# A helical minibinder against an ArsR family transcriptional regulator

A proline exposes its ring on a helix of the target, an ArsR family transcriptional regulator, offering a nonpolar foothold in a largely polar site. Charged helical residues lie nearby, and a pair of strands joined by a short turn completes the surface.

Target sequence: MAIKDRLNAIETIEAISNAPEVKKYVEAHLKTKDAKKIMRECETPRTRSHLQAHFNFNSGPALDYHLKPLREADLLRQKIEEDGTILFEWSNLFRRLPKSIIKTILLDGK

Starting binder, 81 residues: MSLKEILKSIMLQMIAITGNADGLGDVEFFDKVDDEIAALSAFAIIQDGVMNAENSGDKDKAEKLKKLRDEAREIYKELQQ

Predicted starting complex, target first:
């Protein structure tokens, strides 16, 4: 078997083996409507100020309470710029999911 | 003095500088979250105050708020490990 064929076979096995497990992991950490709404909003990098204004939670710490589990699960990436600006965007883990799976996971269904 | 008490004191100083009592609800919420969330929130809320003061041209207010922001940021950094 040529090297190219072995690499393609390996990639196919990894895709089959990993996709259902990654999808299940992500679904387990995106159970609430608020979590799904936050993920949808962060497809484009967003400042924390944008998220605070967009979601209108009762207080600033309430927003951060919702963001922390998403960051800890590696679904969102937080960046603090040199000027103090705080940005959130999709993690590499979440962004690598096929677009159809992302759409399905983020669909509210209600 | 706990980290929560320190962060609440920082927030109350920010409220005194800005004259904006809306932050009192944020202070009350600190008891409902862990120290890392409280520190991030304090940093972020004061950062918003810095930007508002800069945008309005109030350099003295902005500099006072930057000192408080930096105190909250250092607490947050320590909690990030």
């Amino acid at each position: 078997m040529a090297i190219k064929d072995r690499l393609n076979a390996i990639e196919t096995i990894e895709a089959i083996s990993n996709a259902p497990e990654v999808k299940k992991y992500v679904e387990a950490h995106l159970k609430t409507k608020d979590a799904k709404k936050i993920m949808r909003e962060c497809e484009t990098p967003r400042t924390r100020s944008h998220l605070q204004a967009h979601f209108n939670f009762n207080s600033g710490p309430a927003l951060d309470y919702h963001l922390k589990p998403l960051r800890e699960a590696d679904l969102l990436r937080q960046k603090i710029e040199e000027d103090g600006t705080i940005l959130f965007e999709w993690s590499n883990l979440f962004r690598r999911l096929p677009k159809s799976i992302i759409k399905t996971i983020l669909l509210d269904g209600k | 003095m706990s980290l929560k008490e320190i962060l609440k004191s920082i927030m109350l100083q920010m409220i005194a500088i800005t004259g904006n009592a809306d932050g009192l609800g944020d202070v009350e919420f600190f008891d409902k979250v862990d120290d890392e969330i409280a520190a991030l929130s304090a940093f972020a809320i004061i950062q918003d105050g810095v930007m508002n003061a800069e945008n309005s041209g109030d350099k003295d207010k902005a500099e006072k708020l930057k000192k408080l922001r930096d105190e909250a940021r250092e607490i947050y950094k320590e909690l990030q490990q």

All structures were computed, and changes in binding were judged from predictions rather than from experiments.

In the starting model, binder helix 2 covered the target's Pro61. The following loop and helix 3 ran past the target's Asp64, Tyr65 and Lys68, and helices 3 and 4 met its strands. Each mutant was built on, and compared with, the best design so far, called the baseline. All mutations refer to the binder.

## The nonpolar contacts

The first mutant combined F30M and F43M, and the modelled interface deteriorated sharply. Phe30, in helix 2, had rested on the target's Pro61, and Phe43, in helix 3, on its Ile80, Gly84 and Ile86. No reliable pose emerged. Flexible methionines may cover such surfaces less well than flat rings, although either mutation could have been responsible.

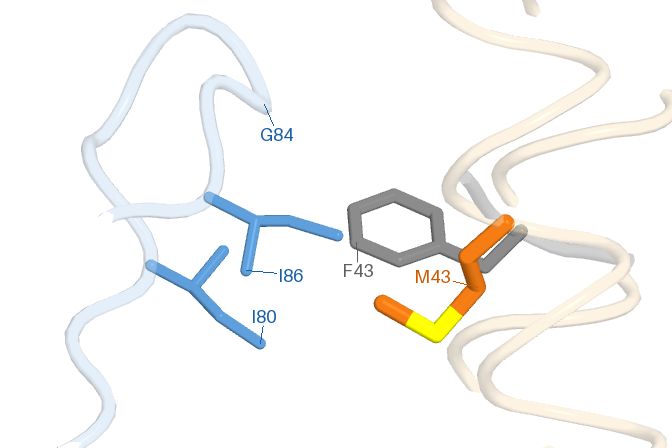
F43M overlaid on the baseline pose near Ile80, Gly84 and Ile86, with the old side chain gray, the new one orange and target residues blue. Each close-up shows one of several predicted models, with close polar atoms joined by dashes; the text counts only contacts that most of the models share.

V33I with Y76E also caused a large deterioration. Val33, in the loop, had lain against the target's Tyr65, while Tyr76, in helix 4, had hydrogen-bonded to its Gln78 and contacted Ile80. Glutamate would replace that aromatic surface with a charge, but the binder's placement was too uncertain to test this explanation.

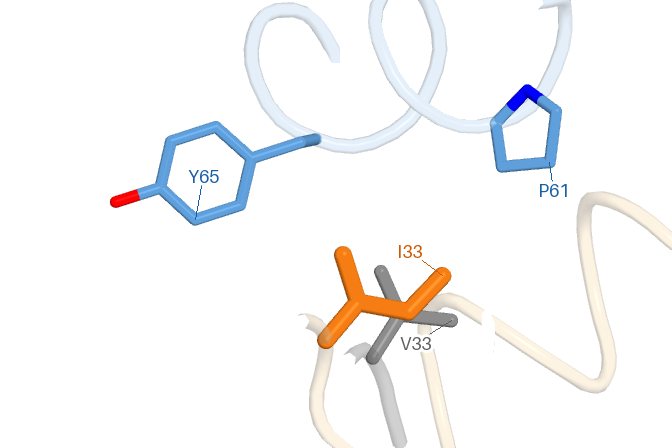
V33I beside the target's Pro61 and Tyr65.

## Helix 3 and the strand turn

With A44V alone, the modelled interface deteriorated severely. Ala44, in helix 3, had sat against the target's Arg48. The mutant could not be placed with confidence, suggesting that a branched side chain did not fit there.

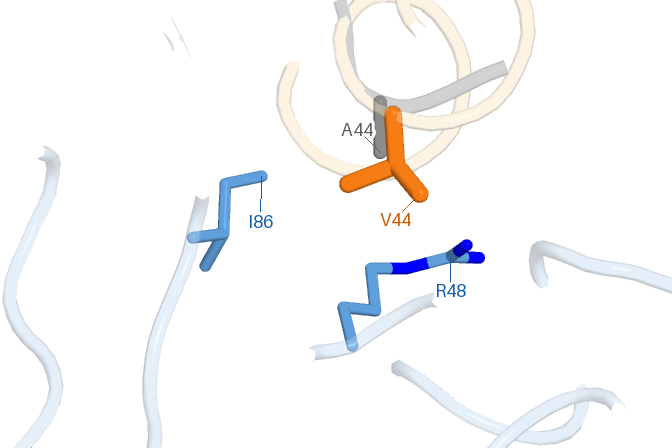
A44V on the baseline pose, with the target's Arg48 and Ile86.

Pairing I37L with Q47H led to a steep deterioration. Ile37 had nestled among the target's Asp64, Tyr65 and Lys68. Further along helix 3, Gln47 had touched Gly84 and hydrogen-bonded to the backbone of Asp83 in the target's turn. Both replacements changed side-chain shape, and no dependable pose showed which mattered.

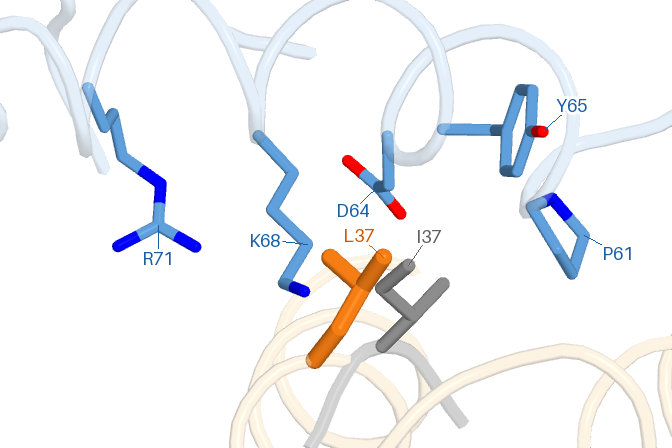
I37L among the target's Pro61, Asp64, Tyr65, Lys68 and Arg71.

I37V and Q47N, at the same positions, improved the modelled interface greatly. Val37 retained the contacts of isoleucine, while Asn47 kept the bond to the target's Asp83 backbone and added one to that of Gly84. The shorter side chains may have let helix 3 settle more comfortably, although their contributions were not separated. This mutant became the baseline.

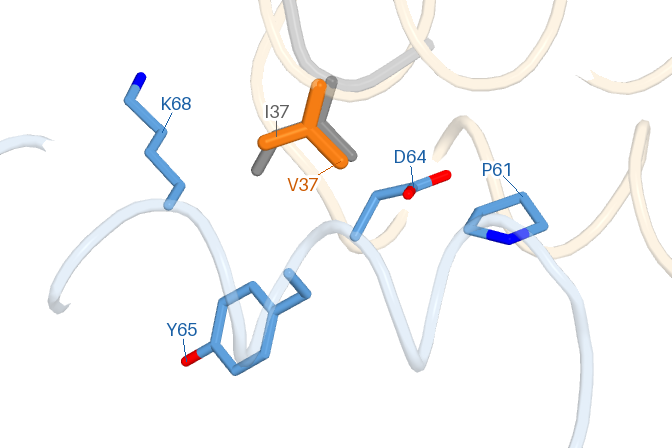
I37V with the target's Pro61, Asp64, Tyr65 and Lys68.

A44G brought a clear further improvement and was carried forward. Where alanine had pressed on the target's Arg48, glycine only grazed Arg48 and Ile86. The binder's Asn47 lost its bond to the Asp83 backbone, and Arg69 of helix 4 formed one instead. Glycine usually destabilizes helices, so the gain, taken with the valine result, suggested that space here was scarce.

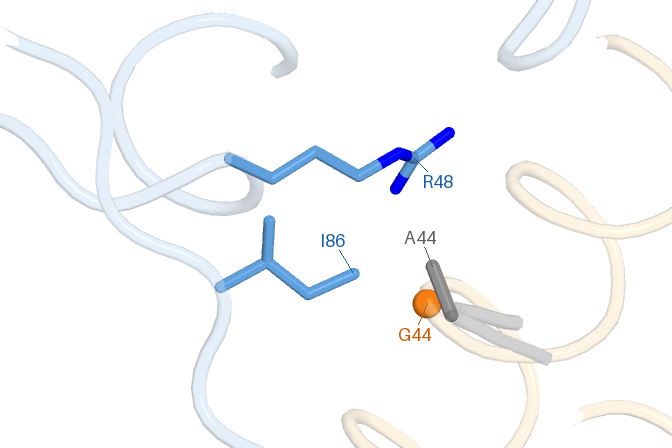
A44G next to the target's Arg48 and Ile86.

When G44Q was combined with R73Y, the modelled interface deteriorated markedly. Gly44 had left room beside the target's Arg48, and Arg73, in helix 4, had only skimmed its Ile80, Glu81 and Glu82. The mutant had no credible pose. Crowding by glutamine would fit the earlier results at position 44, but losing a positive charge near the glutamates might also have contributed.

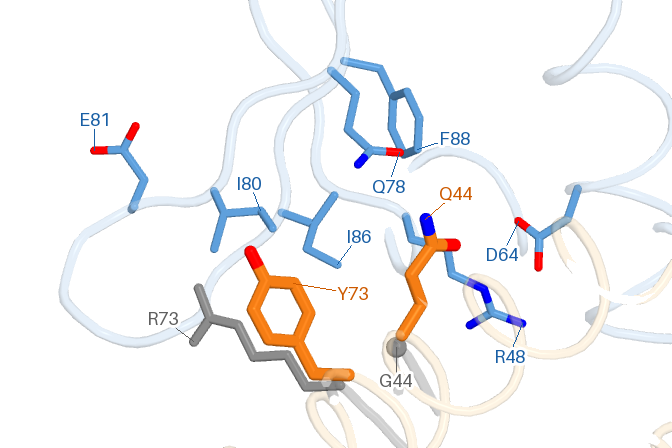
G44Q and R73Y with target residues including Arg48, Ile80, Glu81 and Ile86.

## The loop and the polar contacts

The single mutation D34S produced a large deterioration. Asp34, in the loop, had formed a salt bridge with the target's Lys68, which the neutral serine scarcely reached. A new contact between the binder's Val33 and the target's Pro61 did not compensate, implying that the charge pair mattered.

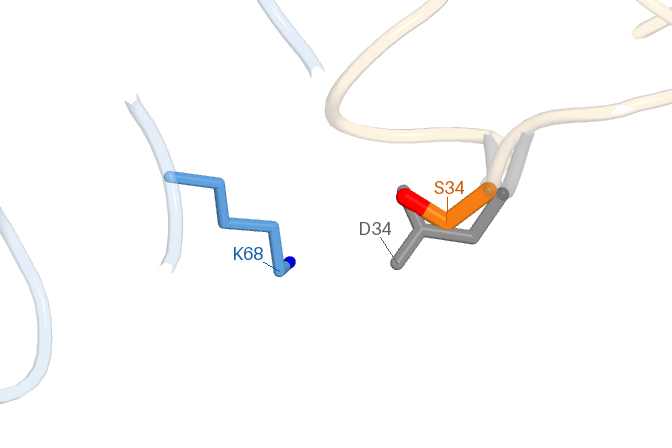
D34S opposite the target's Lys68.

The modelled interface deteriorated badly with D26W and S41N. Asp26, in helix 2, had hydrogen-bonded to the backbone of the target's Gly60, and Ser41, in helix 3, to its Asp64; both had touched Pro61. The pose became uncertain, perhaps because larger side chains could not make these close polar contacts.

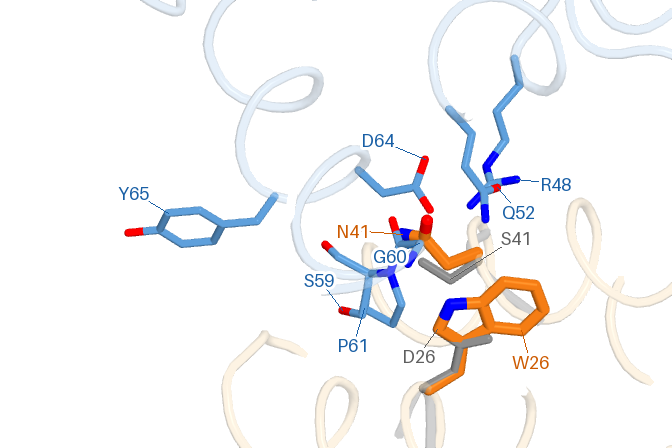
D26W and S41N on the baseline pose, around the target's Gly60, Pro61 and Asp64.

N47V was enough to cause a severe deterioration. Asn47 had lain against the target's Gly84 and hydrogen-bonded to its backbone. Valine's side chain cannot form that bond, which plausibly explains why no convincing pose was found.

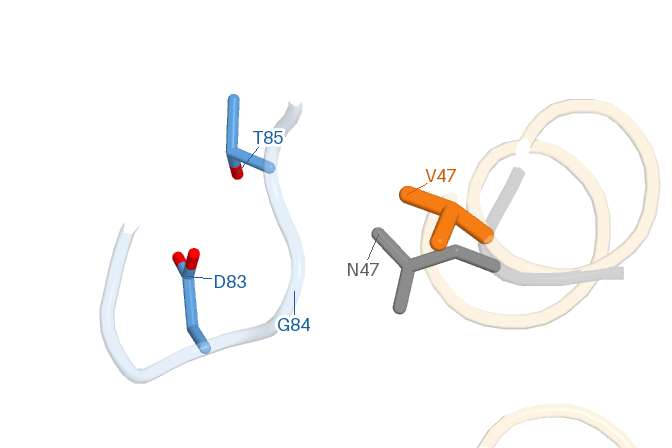
N47V at the target's Asp83, Gly84 and Thr85.

Under F43Q and D48E, both in helix 3, the modelled interface deteriorated heavily. Gln43 made no lasting contact, giving up the phenylalanine's hold on the target's Ile80, Gly84 and Ile86. Asp48, initially hydrogen-bonded to the target's Ser49, had by then only brushed Arg48, Ser49 and Gln52, and Glu48 merely brushed Ser49. The binder's Met51 and Arg69 also let go of the target's Asp83. Loss of the ring seemed the likelier cause, though it was not isolated.

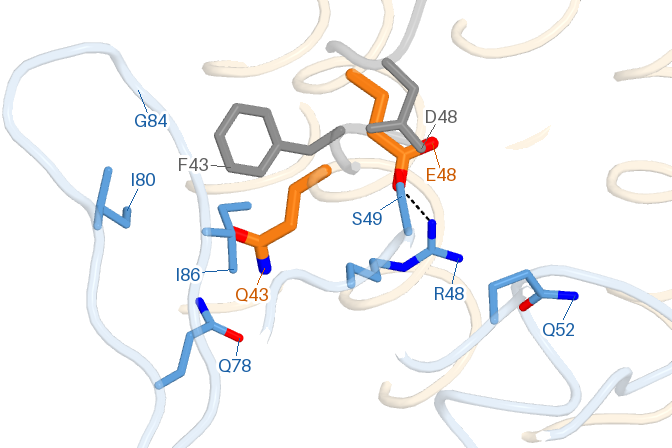
F43Q and D48E with target residues including Ser49, Ile80, Gly84 and Ile86.

## The surroundings of the target's Pro61

F29L with D34E made the modelled interface deteriorate clearly. In helix 2, Phe29 had spanned the target's Ser59, Pro61 and Ala62, whereas leucine reached only Pro61, which the binder's Val33 now also touched. Glu34 preserved the salt bridge to the target's Lys68. Reduced coverage without a compensating polar bond, or the longer acid, could have accounted for the result.

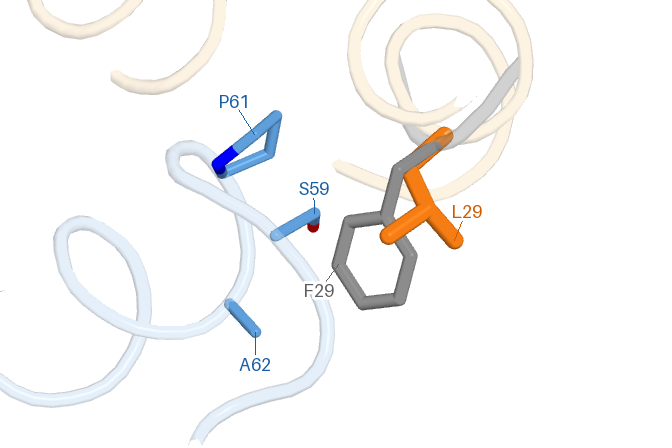
F29L over the target's Ser59, Pro61 and Ala62.

A sharp deterioration followed S41V and Q80Y. Ser41 had offered a hydroxyl to the target's Asp64, while Gln80, in helix 4, had made only glancing contact with its Arg71. Valine would put a nonpolar group beside the carboxylate, but without a trustworthy pose the tyrosine could not be excluded as a cause.

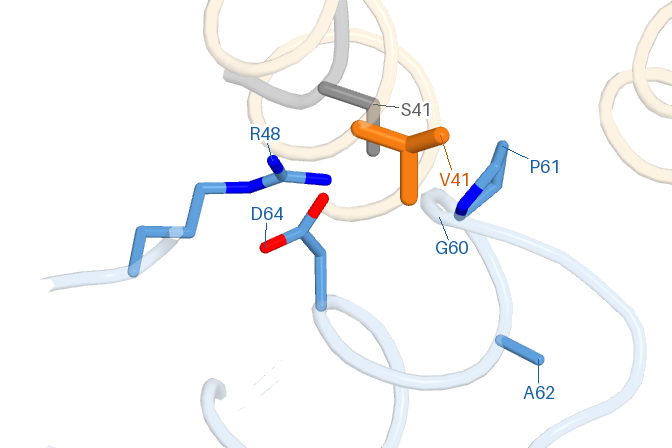
S41V on the baseline pose, near the target's Pro61 and Asp64.

With F29D and I46T, the modelled interface improved clearly. Asp29 gave up the target's Ala62 but stayed against Ser59 and Pro61 and gained a hydrogen bond to Ser59. Position 46, in helix 3, had no persistent target contact before or after. Elsewhere, the binder's Val33 reached Pro61, the backbone of Ser41 bonded to Asp64, and Tyr76 leaned on Gln78. An acceptor may suit the exposed serine better than a ring does, although an indirect effect of Thr46 remained possible. Both mutations entered the baseline.

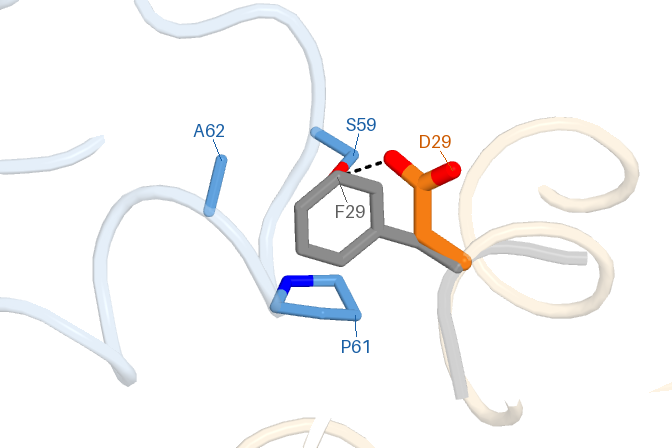
F29D beside the target's Ser59, Pro61 and Ala62.

## Along the length of the interface

D48L on its own made the modelled interface deteriorate steeply, leaving no reliable pose. Asp48 had been only loosely in touch with the target's Arg48, Ser49 and Gln52, so direct contacts did not explain so large an effect. A small acid may simply suit this polar, positively charged patch.

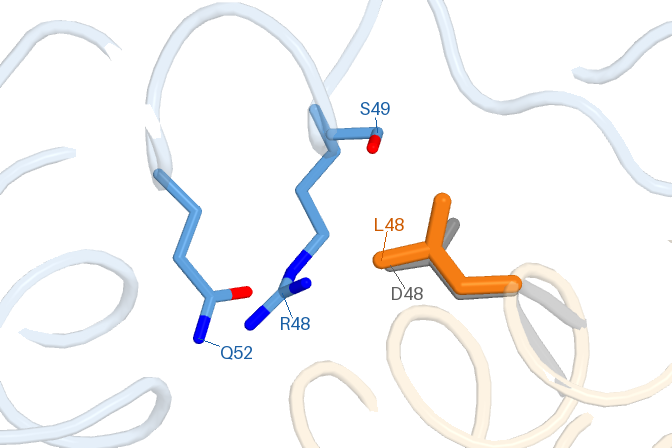
D48L on the baseline pose, facing the target's Arg48, Ser49 and Gln52.

For D29W with E36V, the deterioration was large. Asp29 had bonded to the target's Ser59, and Glu36, in helix 3, had formed salt bridges with its Lys68 and Arg71. The binder adopted a different pose, with Trp29 against the target's Tyr25 and Asp74, and Val36 against Glu21. Removing both acids probably left too little to specify the original placement.

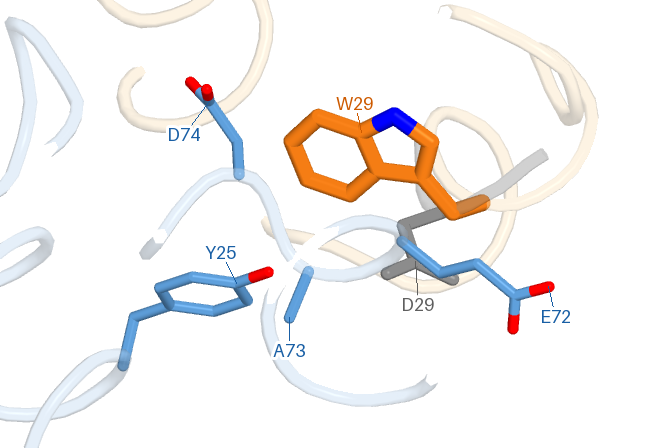
D29W, with the previous binder laid onto the mutant's pose, near the target's Tyr25 and Asp74.

D48Q together with Y76T likewise brought a pronounced deterioration. Glutamine removed the charge near the target's Arg48, and threonine was probably too short to replace the packing and hydrogen bond of Tyr76 at the target's Gln78. The pose was unresolved, and either loss might have sufficed.

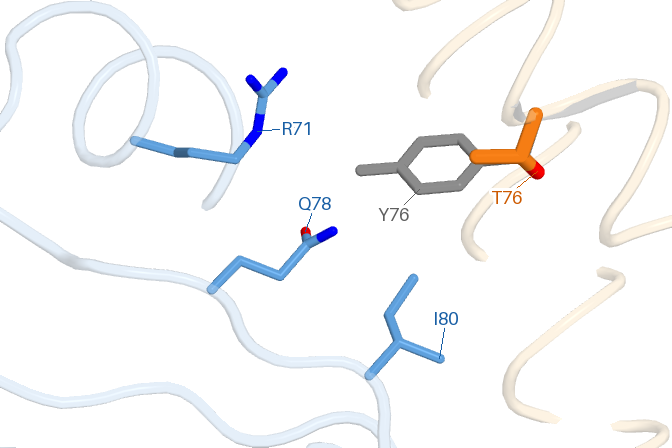
Y76T on the baseline pose, with the target's Arg71, Gln78 and Ile80.

The modelled interface deteriorated drastically with S41G and F43M. Glycine removed the hydroxyl that bonded to the target's Asp64, and methionine replaced the ring on its Ile80, Gly84 and Ile86. No confident placement remained. Unlike position 44, position 41 appeared to need a small polar group rather than just space, though the two mutations were confounded.

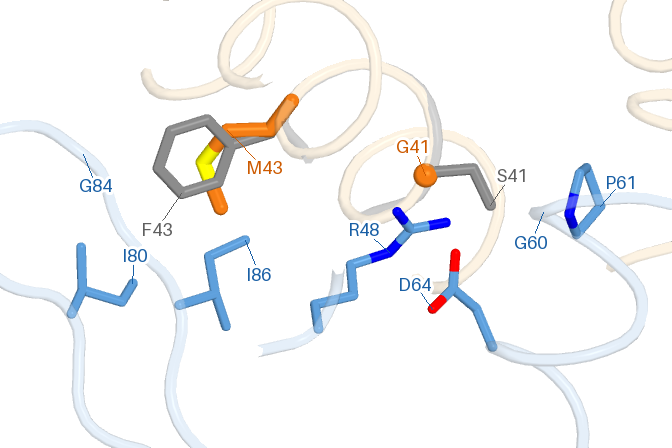
S41G and F43M on the baseline pose, with target residues including Pro61, Asp64, Ile80 and Ile86.

E36D left the modelled interface essentially unchanged and was not retained. The shorter acid kept the salt bridge to the target's Lys68, lost the one to Arg71, and stayed near the like-charged Glu72. The binder's Asp26 released Gly60 and Pro61, and the Ser41 backbone released Asp64. In exchange, its Leu24 backbone and Ile45 met Gly60, and Asp48 settled on Ser49. The Arg71 bridge therefore seemed dispensable when other contacts could adjust.

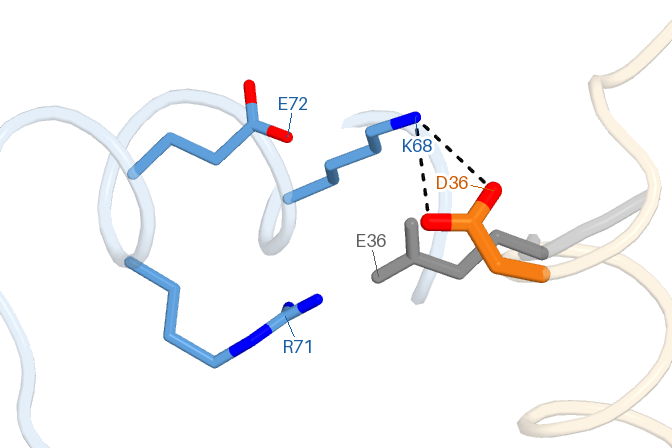
E36D near the target's Lys68, Arg71 and Glu72.

## What the site favors

The best design carried F29D, I37V, A44G, I46T and Q47N. Its modelled interface was confidently predicted and greatly improved over the start.

Final sequence: MSLKEILKSIMLQMIAITGNADGLGDVEDFDKVDDEVAALSAFGITNDGVMNAENSGDKDKAEKLKKLRDEAREIYKELQQ

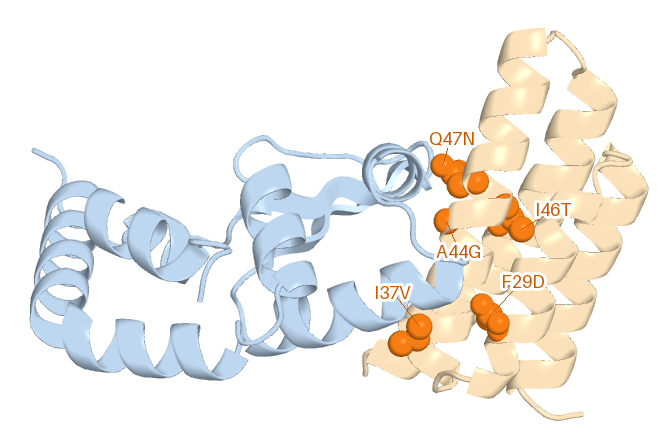
The final complex, with the target pale blue, the binder pale orange and side chains differing from the start as orange spheres.

The predictions favored a compact helix 3, with valine at binder position 37 against the target's Asp64, Tyr65 and Lys68, serine at 41 for Asp64, and glycine at 44 beside Arg48. They also favored acids at 34 and 36 for the target's Lys68, and aspartate at 48 near its Arg48 and Ser49.

Around the target's Pro61, the preferred arrangement combined packing by Phe30 and Val33 with hydrogen bonds from Asp26 and Asp29. At the strands, it placed the binder's Phe43 on Ile80, Gly84 and Ile86 and its Tyr76 on Gln78, while Asn47 and Arg69 bonded to the backbone of the turn.

The clearest predicted penalties, each seen with a single mutation, came from adding bulk at 44, removing the charge at 34, and placing a hydrophobic residue at 47 or 48. Replacing Ser41 or the aromatic residues at 30, 43 and 76 was also disfavored, though that evidence, like the preference for Val37 and Asp29, came only from paired mutations.